The target was a Crinkler (CRN) family protein from the water mould family Saprolegniaceae, possibly a single domain of it.

Target sequence: MTSVFHLDKDANQIYLEPNAGGRSVVSEALSMQYMHEVFGADNVVTEMKIHYWNENWKKVDYLCTIAKERIAVSVTRAMKFPNPNAWKSDDAIKLLRKKLNGLVIARAGVCKDQRYTKSILHIWCQTKDIALSIQSAYKFVVEELDIVENVFLVLTIASAEQCIFFDDLSCIAP

Starting minibinder, 66 residues: MRAEEAFEELVELAEEARRSSRSEATARRLARRLLRLAIRTRSSGRNFLYVELPISPGFEAILVLR

Here is the predicted structure of the unmutated complex.
């Protein structure tokens, strides 16, 4: 089953703006579209328009507005090739260590005019078992890293949507 | 709002969402309320709230709020 997704204005900005790698553009654009449709997110600030203290600073994928608050969003894909069943609890822990630490660092370096206090880590999960694995590891990693920042976790199980995991542009409507 | 009171509101809303989520439209509405409430408040950090919602076909979500 393969859907064809329509992108509203904000998600389309992410999809169309150039970036150095280009490899995760489908998952990032669909993340913004998902946040818009489900949570009412708007007013996107795309990756290259976020200003940090240093040009090599750790970056989030986009900013948006939810509940009149500026929210930073980082997007990642939780998957295992060639078989999702090879996913182990250590994979969840490693992913969370990297991504949560990155959100802490990014927040510390954003310029004053784009300051935010709350972040979302949005994880596209290949299977429900992967999502539950990450859910189970979250408290452990937050406590291990002594994360005091407000980071919300959104785990979206997208078992039927391979384009998100393999950068297949054919699922995005022209 | 006090952190304990805010978290209790989140828990009550999450339980309502679990009981009332019979349609995608209702699940989306309640998910939006949950996240917006969490954004307006700060939890104590002691308790984690996990909410699984059938937001749309093929895009089930688990929210982890703290």
């Amino acid at each position: 089953m393969t859907s064809v997704f329509h992108l509203d204005k904000d998600a389309n900005q992410i999809y169309l703006e150039p970036n150095a790698g280009g490899r995760s553009v489908v998952s990032e654009a669909l993340s913004m579209q998902y946040m818009h449709e489900v949570f009412g997110a708007d007013n996107v600030v795309t990756e290259m328009k976020i200003h940090y203290w240093n040009e090599n600073w750790k970056k989030v994928d986009y900013l948006c507005t939810i509940a009149k608050e500026r929210i930073a969003v980082s997007v990642t894909r939780a998957m295992k090739f060639p078989n999702p069943n090879a996913w182990k609890s250590d994979d969840a822990i490693k992913l969370l260590r990297k991504k949560l630490n990155g959100l802490v660092i990014a927040r510390a370096g954003v310029c004053k005019d784009q300051r935010y206090t709350k972040s979302i880590l949005h994880i596209w999960c290949q299977t429900k078992d992967i999502a539950l694995s990450i859910q189970s590891a979250y408290k452990f990693v937050v406590e291990e890293l002594d994360i005091v920042e407000n980071v919300f976790l959104v785990l979206t199980i997208a078992s039927a949507e391979q384009c998100i995991f393999f950068d297949d542009l054919s699922c995005i409507a022209p | 709002m006090r952190a304990e009171e805010a978290f209790e509101e989140l828990v009550e809303l999450a339980e309502e969402a679990r009981r009332s989520s019979r349609s995608e439209a209702t699940a989306r509405r309640l998910a939006r309320r949950l996240l917006r409430l969490a954004i307006r408040t700060r939890s104590s950090g002691r308790n984690f709230l996990y909410v699984e919602l059938p937001i749309s076909p093929g895009f089930e979500a688990i929210l982890v709020l703290r």

The site centred on the target strand from F152 to I157, with helices on either side. The binder's second strand paired with it through backbone hydrogen bonds from positions 60, 62 and 64. The binder's second helix lay over a hydrophobic patch around target F39 and F152, and its first strand ran past target K128 and Q135.

All structures here were computed, and outcomes reflect predictions rather than measured affinities. Each candidate was compared with the parent, the best design up to that point.

## Candidate 1

E60→W left predicted affinity about the same. Binder position 60 kept its backbone hydrogen bond to target I157, and the indole added packing on that residue. The extra contact brought no clear benefit, and the edit was not kept.

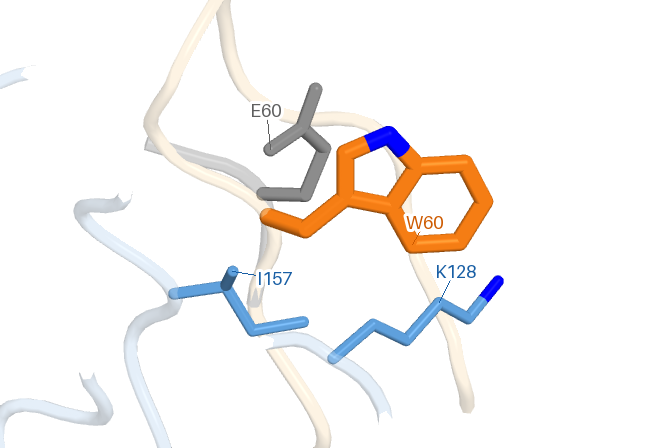
E60→W near target K128 and I157, with the old side chain gray, the new one orange and target residues blue. The close-ups each come from a single predicted structure, whose polar contacts are dashed; the text follows the consensus of the predictions, so the two can differ.

## Candidate 2

I62→R was predicted to impair binding severely. Binder I62 had both paired with and packed against target L155, whereas the variant could not be placed reliably. A long, charged side chain probably suited this hydrophobic stretch badly.

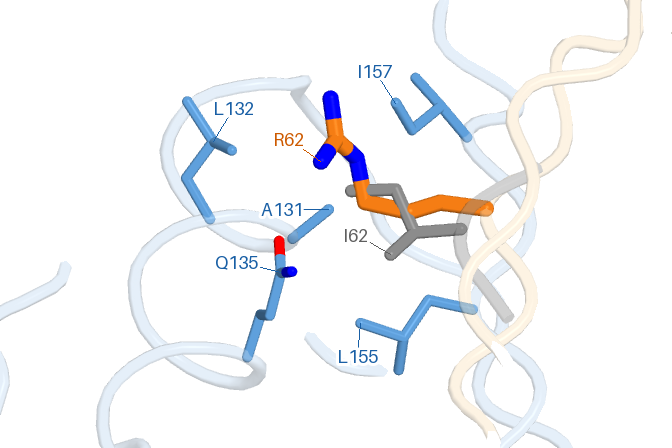
I62→R beside target L132, Q135, L155 and I157.

## Candidate 3

A31→I gave a poorer predicted binder, with an uncertain binding mode. Binder A31, in the second helix, had only grazed target V38 and F39. Isoleucine might have filled a gap there, but the result suggested too little room for a branched side chain.

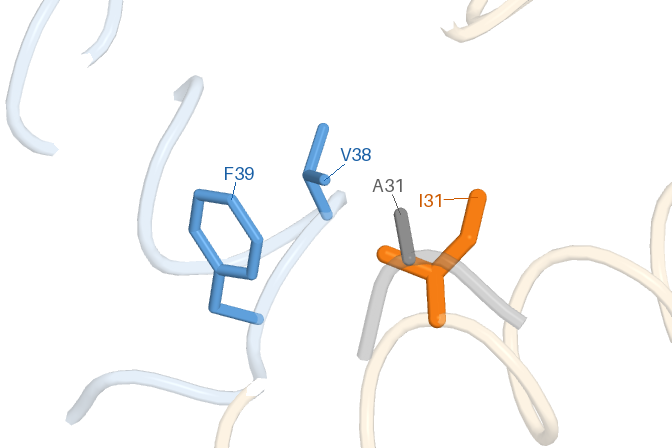
A31→I facing target V38 and F39.

## Candidate 4

With R32→K, predicted affinity was essentially unchanged. Binder R32 had hydrogen-bonded to the backbone of target E37 and V38 while lying against F39. Lysine kept only the packing, so those bonds appeared dispensable when a long, positive side chain remained. The parent stayed.

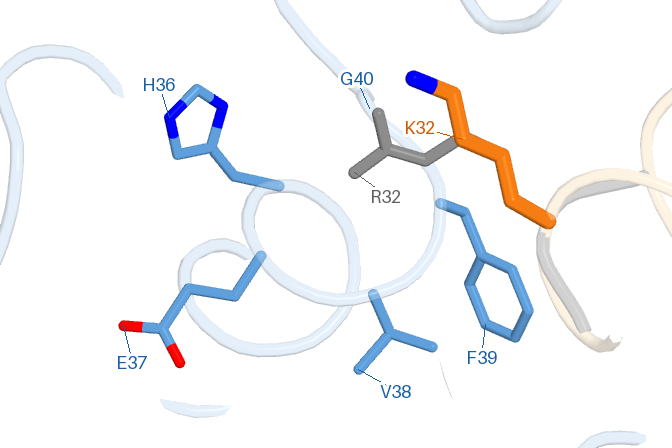
R32→K alongside target E37, V38 and F39.

## Candidate 5

R36→N + I39→T lowered predicted affinity and left no dependable model of the complex. On the binder helix, R36 had rested on target A67, and I39 had nestled among target I66, E69, I71, K118 and F152. Smaller polar residues probably covered this patch less well, though neither edit was tested alone.

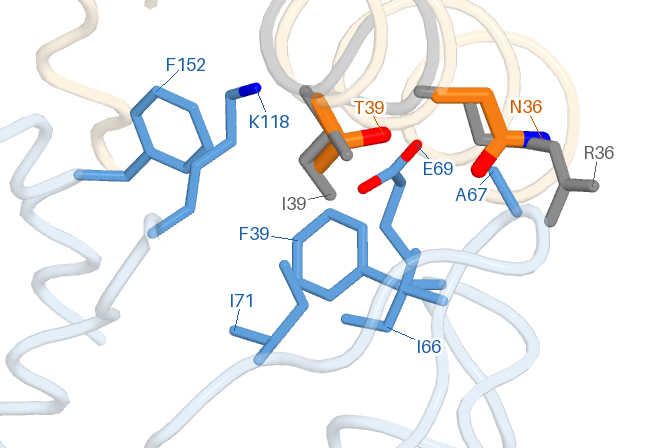
R36→N + I39→T near target I66, A67, I71 and F152.

## Candidate 6

A38→V + L65→F + R66→L made a much poorer predicted binder. Binder A38 and L65 had both touched target F152, and R66 had hydrogen-bonded to the backbone of target I147 and E149. No convincing pose emerged. Crowding around F152 and loss of the terminal hydrogen bonds were both plausible causes.

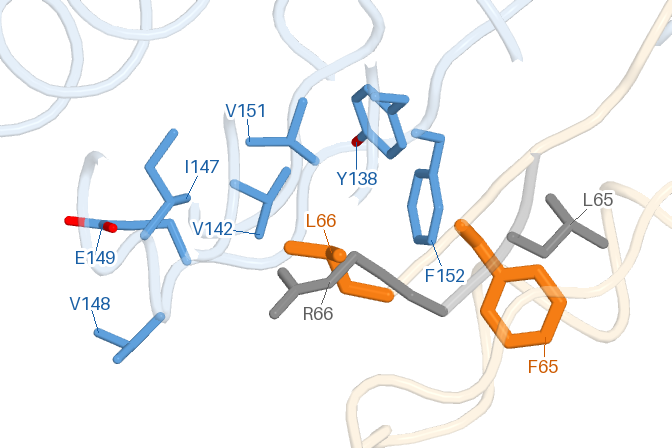
L65→F and R66→L near target I147, E149 and F152.

## Candidate 7

Predicted affinity was far lower for R32→T + V64→T, and its placement was unreliable. Binder R32 had reached target E37, V38 and F39, too far perhaps for threonine. Binder V64 had packed on target Y138 and L153, where threonine would offer a similar shape but introduce a hydroxyl. Either edit could have been responsible.

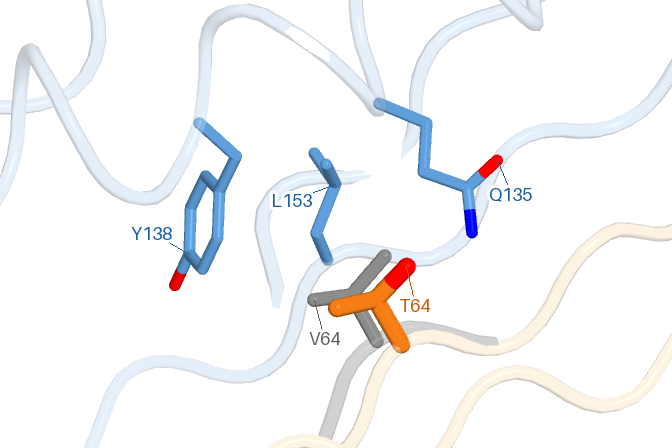
V64→T beside target Q135, Y138 and L153.

## Candidate 8

R32→D + F48→A was predicted to impair binding greatly. Aspartate put a negative charge where binder R32 had met backbone carbonyls around target E37. Alanine removed the binder loop's ring that had lain on target Y138, K139 and V142. With both changed and no trustworthy pose, their effects could not be separated.

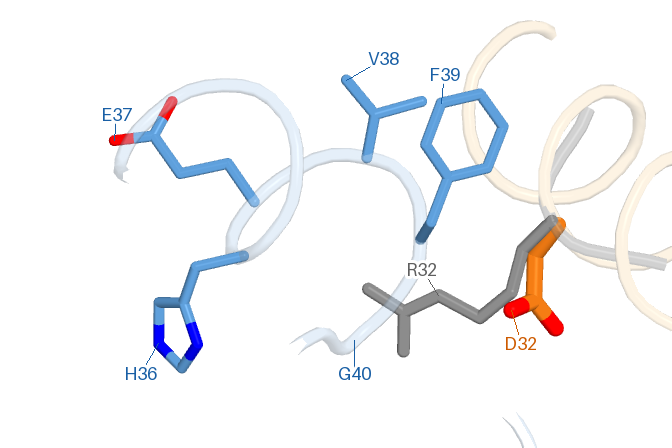
R32→D near target E37, V38 and F39.

## Candidate 9

Y50→R + F59→D + I62→M produced a far poorer predicted binder that found no well-defined position. Binder Y50 had packed on target Q135, I62 on target L155, and F59 among target F5, W124, T156, A158 and E161. A carboxylate in that partly aromatic pocket, next to a glutamate, seemed the likeliest problem, although it was not isolated.

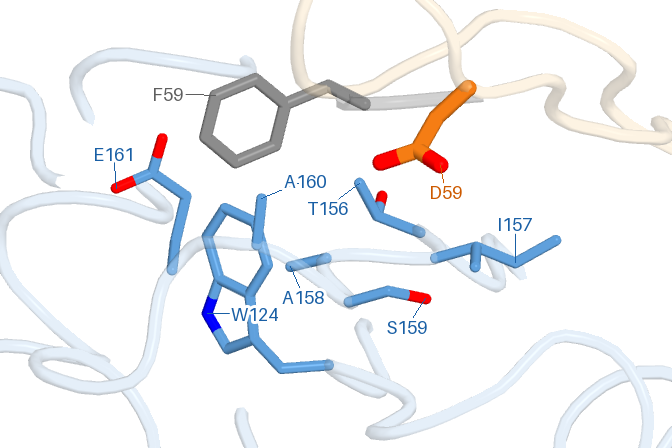
F59→D, laid onto the parent's pose, near target W124, T156 and E161.

## Candidate 10

G58→H was predicted to improve binding. The binder's loop glycine had only brushed target I157, A158 and S159. Histidine hydrogen-bonded to target S3 and E161 and packed on F5 and E161, while binder I55 and F59 gained contact with target Y34. A ring able to pack and hydrogen-bond apparently suited this mixed surface. This candidate became the parent.

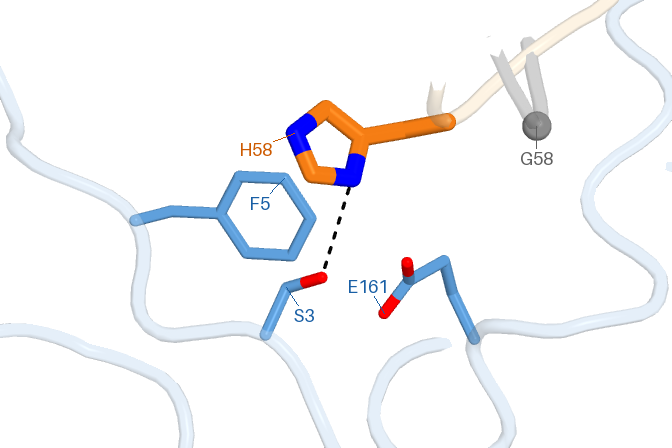
G58→H with target S3, F5 and E161.

## Candidate 11

L35→P + F59→K + E60→R sharply lowered predicted affinity, leaving the pose unresolved. Binder L35 had covered target F39 and F152, and proline would probably also distort the helix. Lysine replaced the binder ring seated against target F5, Y34 and W124. Binder E60 had paired with target I157 through its backbone, which arginine could in principle preserve. No single edit could be blamed.

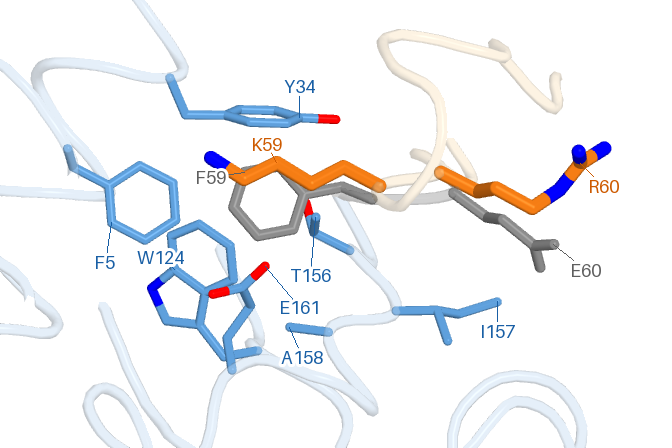
F59→K and E60→R near target F5, Y34, W124 and I157.

## Candidate 12

R28→L + E52→Q + F59→W was a poorer predicted binder. Binder L28 packed on target V38 in place of a salt bridge to E37, and Q52 kept only a glancing contact with target K128, which bridged to binder E60 instead. W59 retained most of the pocket contacts but missed target I164, and binder I55 lost target Y34. The lost charge pairs or the larger ring may have been the cost.

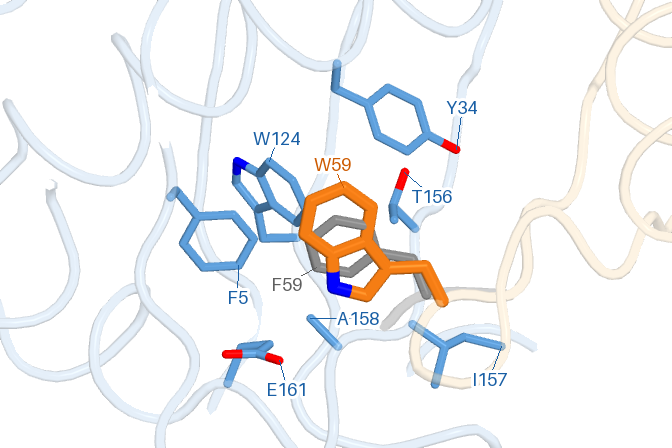
F59→W among target F5, Y34, W124 and E161.

## Candidate 13

L35→E alone was predicted to impair binding severely, and no credible complex was obtained. Binder L35 had packed against target F39 and F152. Burying a carboxylate against two phenyl rings would be expensive, which suggested that this position needed a nonpolar side chain.

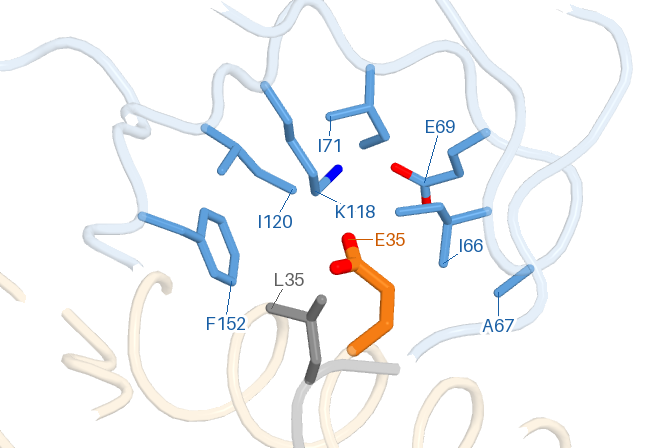
L35→E near target I66, I71 and F152.

## Candidate 14

Predicted affinity fell steeply with L35→K + I55→Y, whose docking was uncertain. Lysine brought the opposite charge to the same patch of target F39 and F152, and the result fitted a need for hydrophobicity there. Tyrosine may also have been too bulky where binder I55 had met target Y34 and V38.

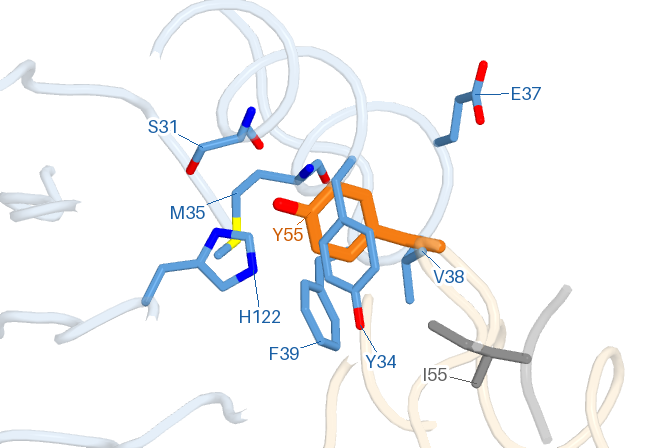
I55→Y, laid onto the parent's pose, near target Y34, V38 and F39.

## Candidate 15

E60→R + V64→T + R66→E gave a much poorer predicted binder. Binder R60 and T64 kept their strand pairing and packing, while E66 hydrogen-bonded to the backbone of target V151 instead of I147. Binder H58 lost its packing on target F5. These small shifts did not explain so large a drop, though a hydroxyl against target L153 or the reversed terminal charge may have contributed.

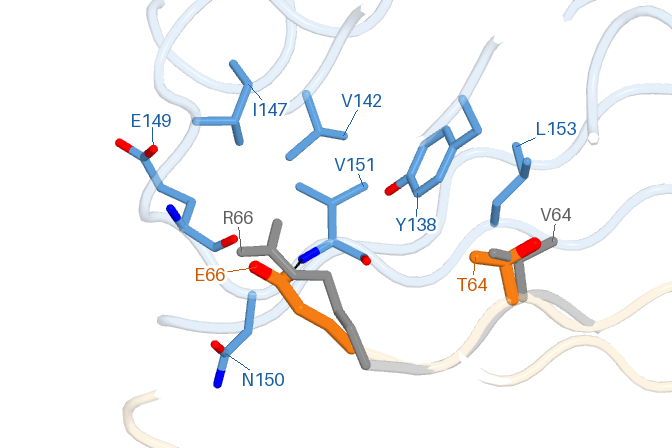
V64→T and R66→E near target Y138, I147, V151 and L153.

## Candidate 16

R42→S + S44→R + E60→R was predicted to improve binding greatly. Binder loop positions 42 and 44 had made no lasting target contact. Now S42 skimmed target K118 and N150, and R44 packed on target V148. R60 contacted target I157 just as glutamate had, and binder I55 lost target V38.

The contacts hardly accounted for the size of the gain. E60→R had also appeared in two much poorer predicted binders, so its own effect remained unknown. All three edits passed into the new parent.

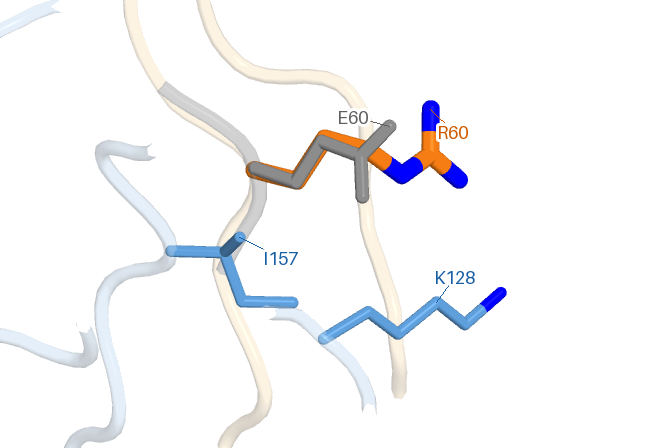
E60→R beside target K128 and I157.

## Candidate 17

Y50→H + I55→V raised predicted affinity. Binder H50 packed on target Q135 as tyrosine had. V55 touched both target Y34 and V38, where the parent's isoleucine reached only Y34, and binder L65 regained target F152. The smaller side chains may have let the surfaces settle together, though neither was tried separately. Both were carried forward.

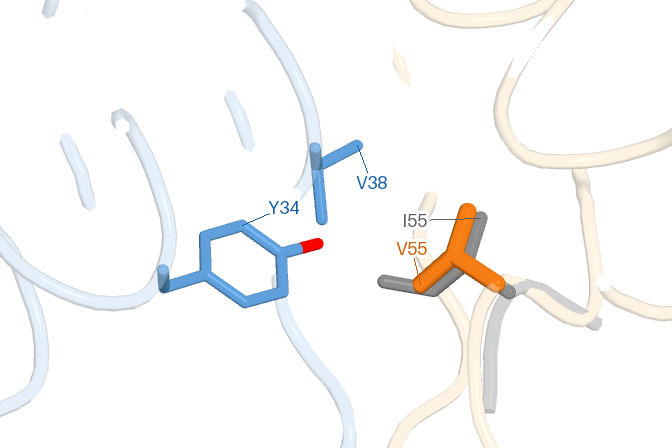
I55→V against target Y34 and V38.

## Candidate 18

R2→T + F48→Y made no appreciable difference to predicted affinity. Binder position 2 stayed off the interface. Y48 kept target Y138 and K139 but lost V142, while binder S42 gained a hydrogen bond to target K118. Neither edit was kept.

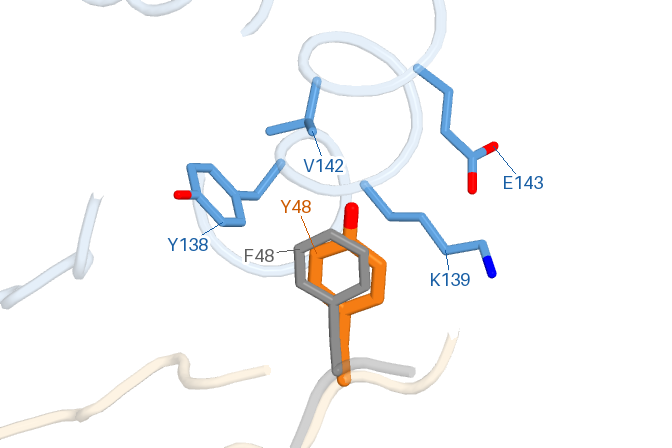
F48→Y beside target Y138, K139, V142 and E143.

## Candidate 19

F48→Y by itself was about as good a predicted binder as the parent. The ring again lay on target Y138 and K139 without V142. Target K118 gained a hydrogen bond from binder S42 and lost one to the backbone of binder I39. The hydroxyl seemed tolerated without adding anything, and F48 stayed.

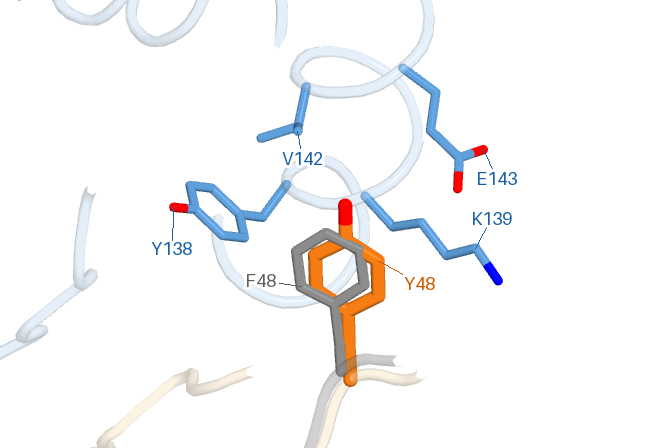
F48→Y near target Y138, K139 and V142.

## The final design and the site's preferences

Candidate 17 was the best overall, a far better predicted binder than the start, with a confidently modelled interface. It carried R42→S + S44→R + Y50→H + I55→V + G58→H + E60→R.

Final sequence: MRAEEAFEELVELAEEARRSSRSEATARRLARRLLRLAIRTSSRGRNFLHVELPVSPHFRAILVLR

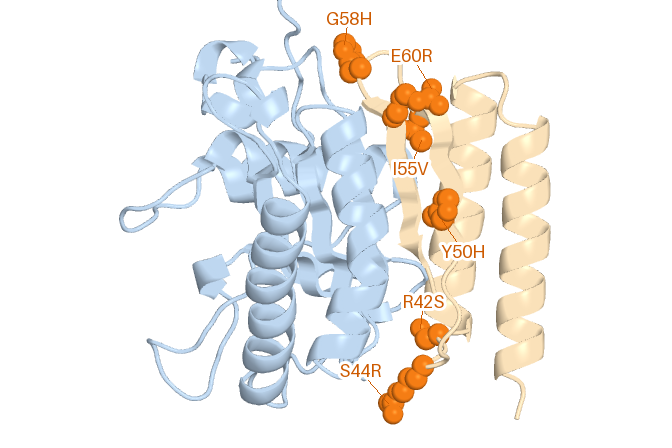
The final complex, with the target pale blue, the binder pale orange and side chains that differ from the start as orange spheres.

The predictions favored a binder strand paired with target L153, L155 and I157, carrying hydrophobic side chains at positions 62 to 65. On the helix, they favored a small residue at 31 and nonpolar L35 and I39 over the patch around target F39 and F152. Binder position 32 accepted arginine or lysine, and position 48 accepted phenylalanine or tyrosine against target Y138.

At the other end of the strand, the best models seated binder F59 by target F5, Y34 and W124, with H58 reaching target S3 and E161. That histidine was the only edit predicted to improve binding on its own. Binder E52 kept its salt bridge to target K128. S42, R44 and R60 were favored as a group, and H50 and V55 as a pair.

The clearest things to avoid, according to the predictions, were glutamate at binder position 35, arginine at 62 and isoleucine at 31. Charge at 59, threonine at 39 or 64, short polar residues at 32 and replacement of R66 also appeared only in poorer predicted binders, but always alongside other edits.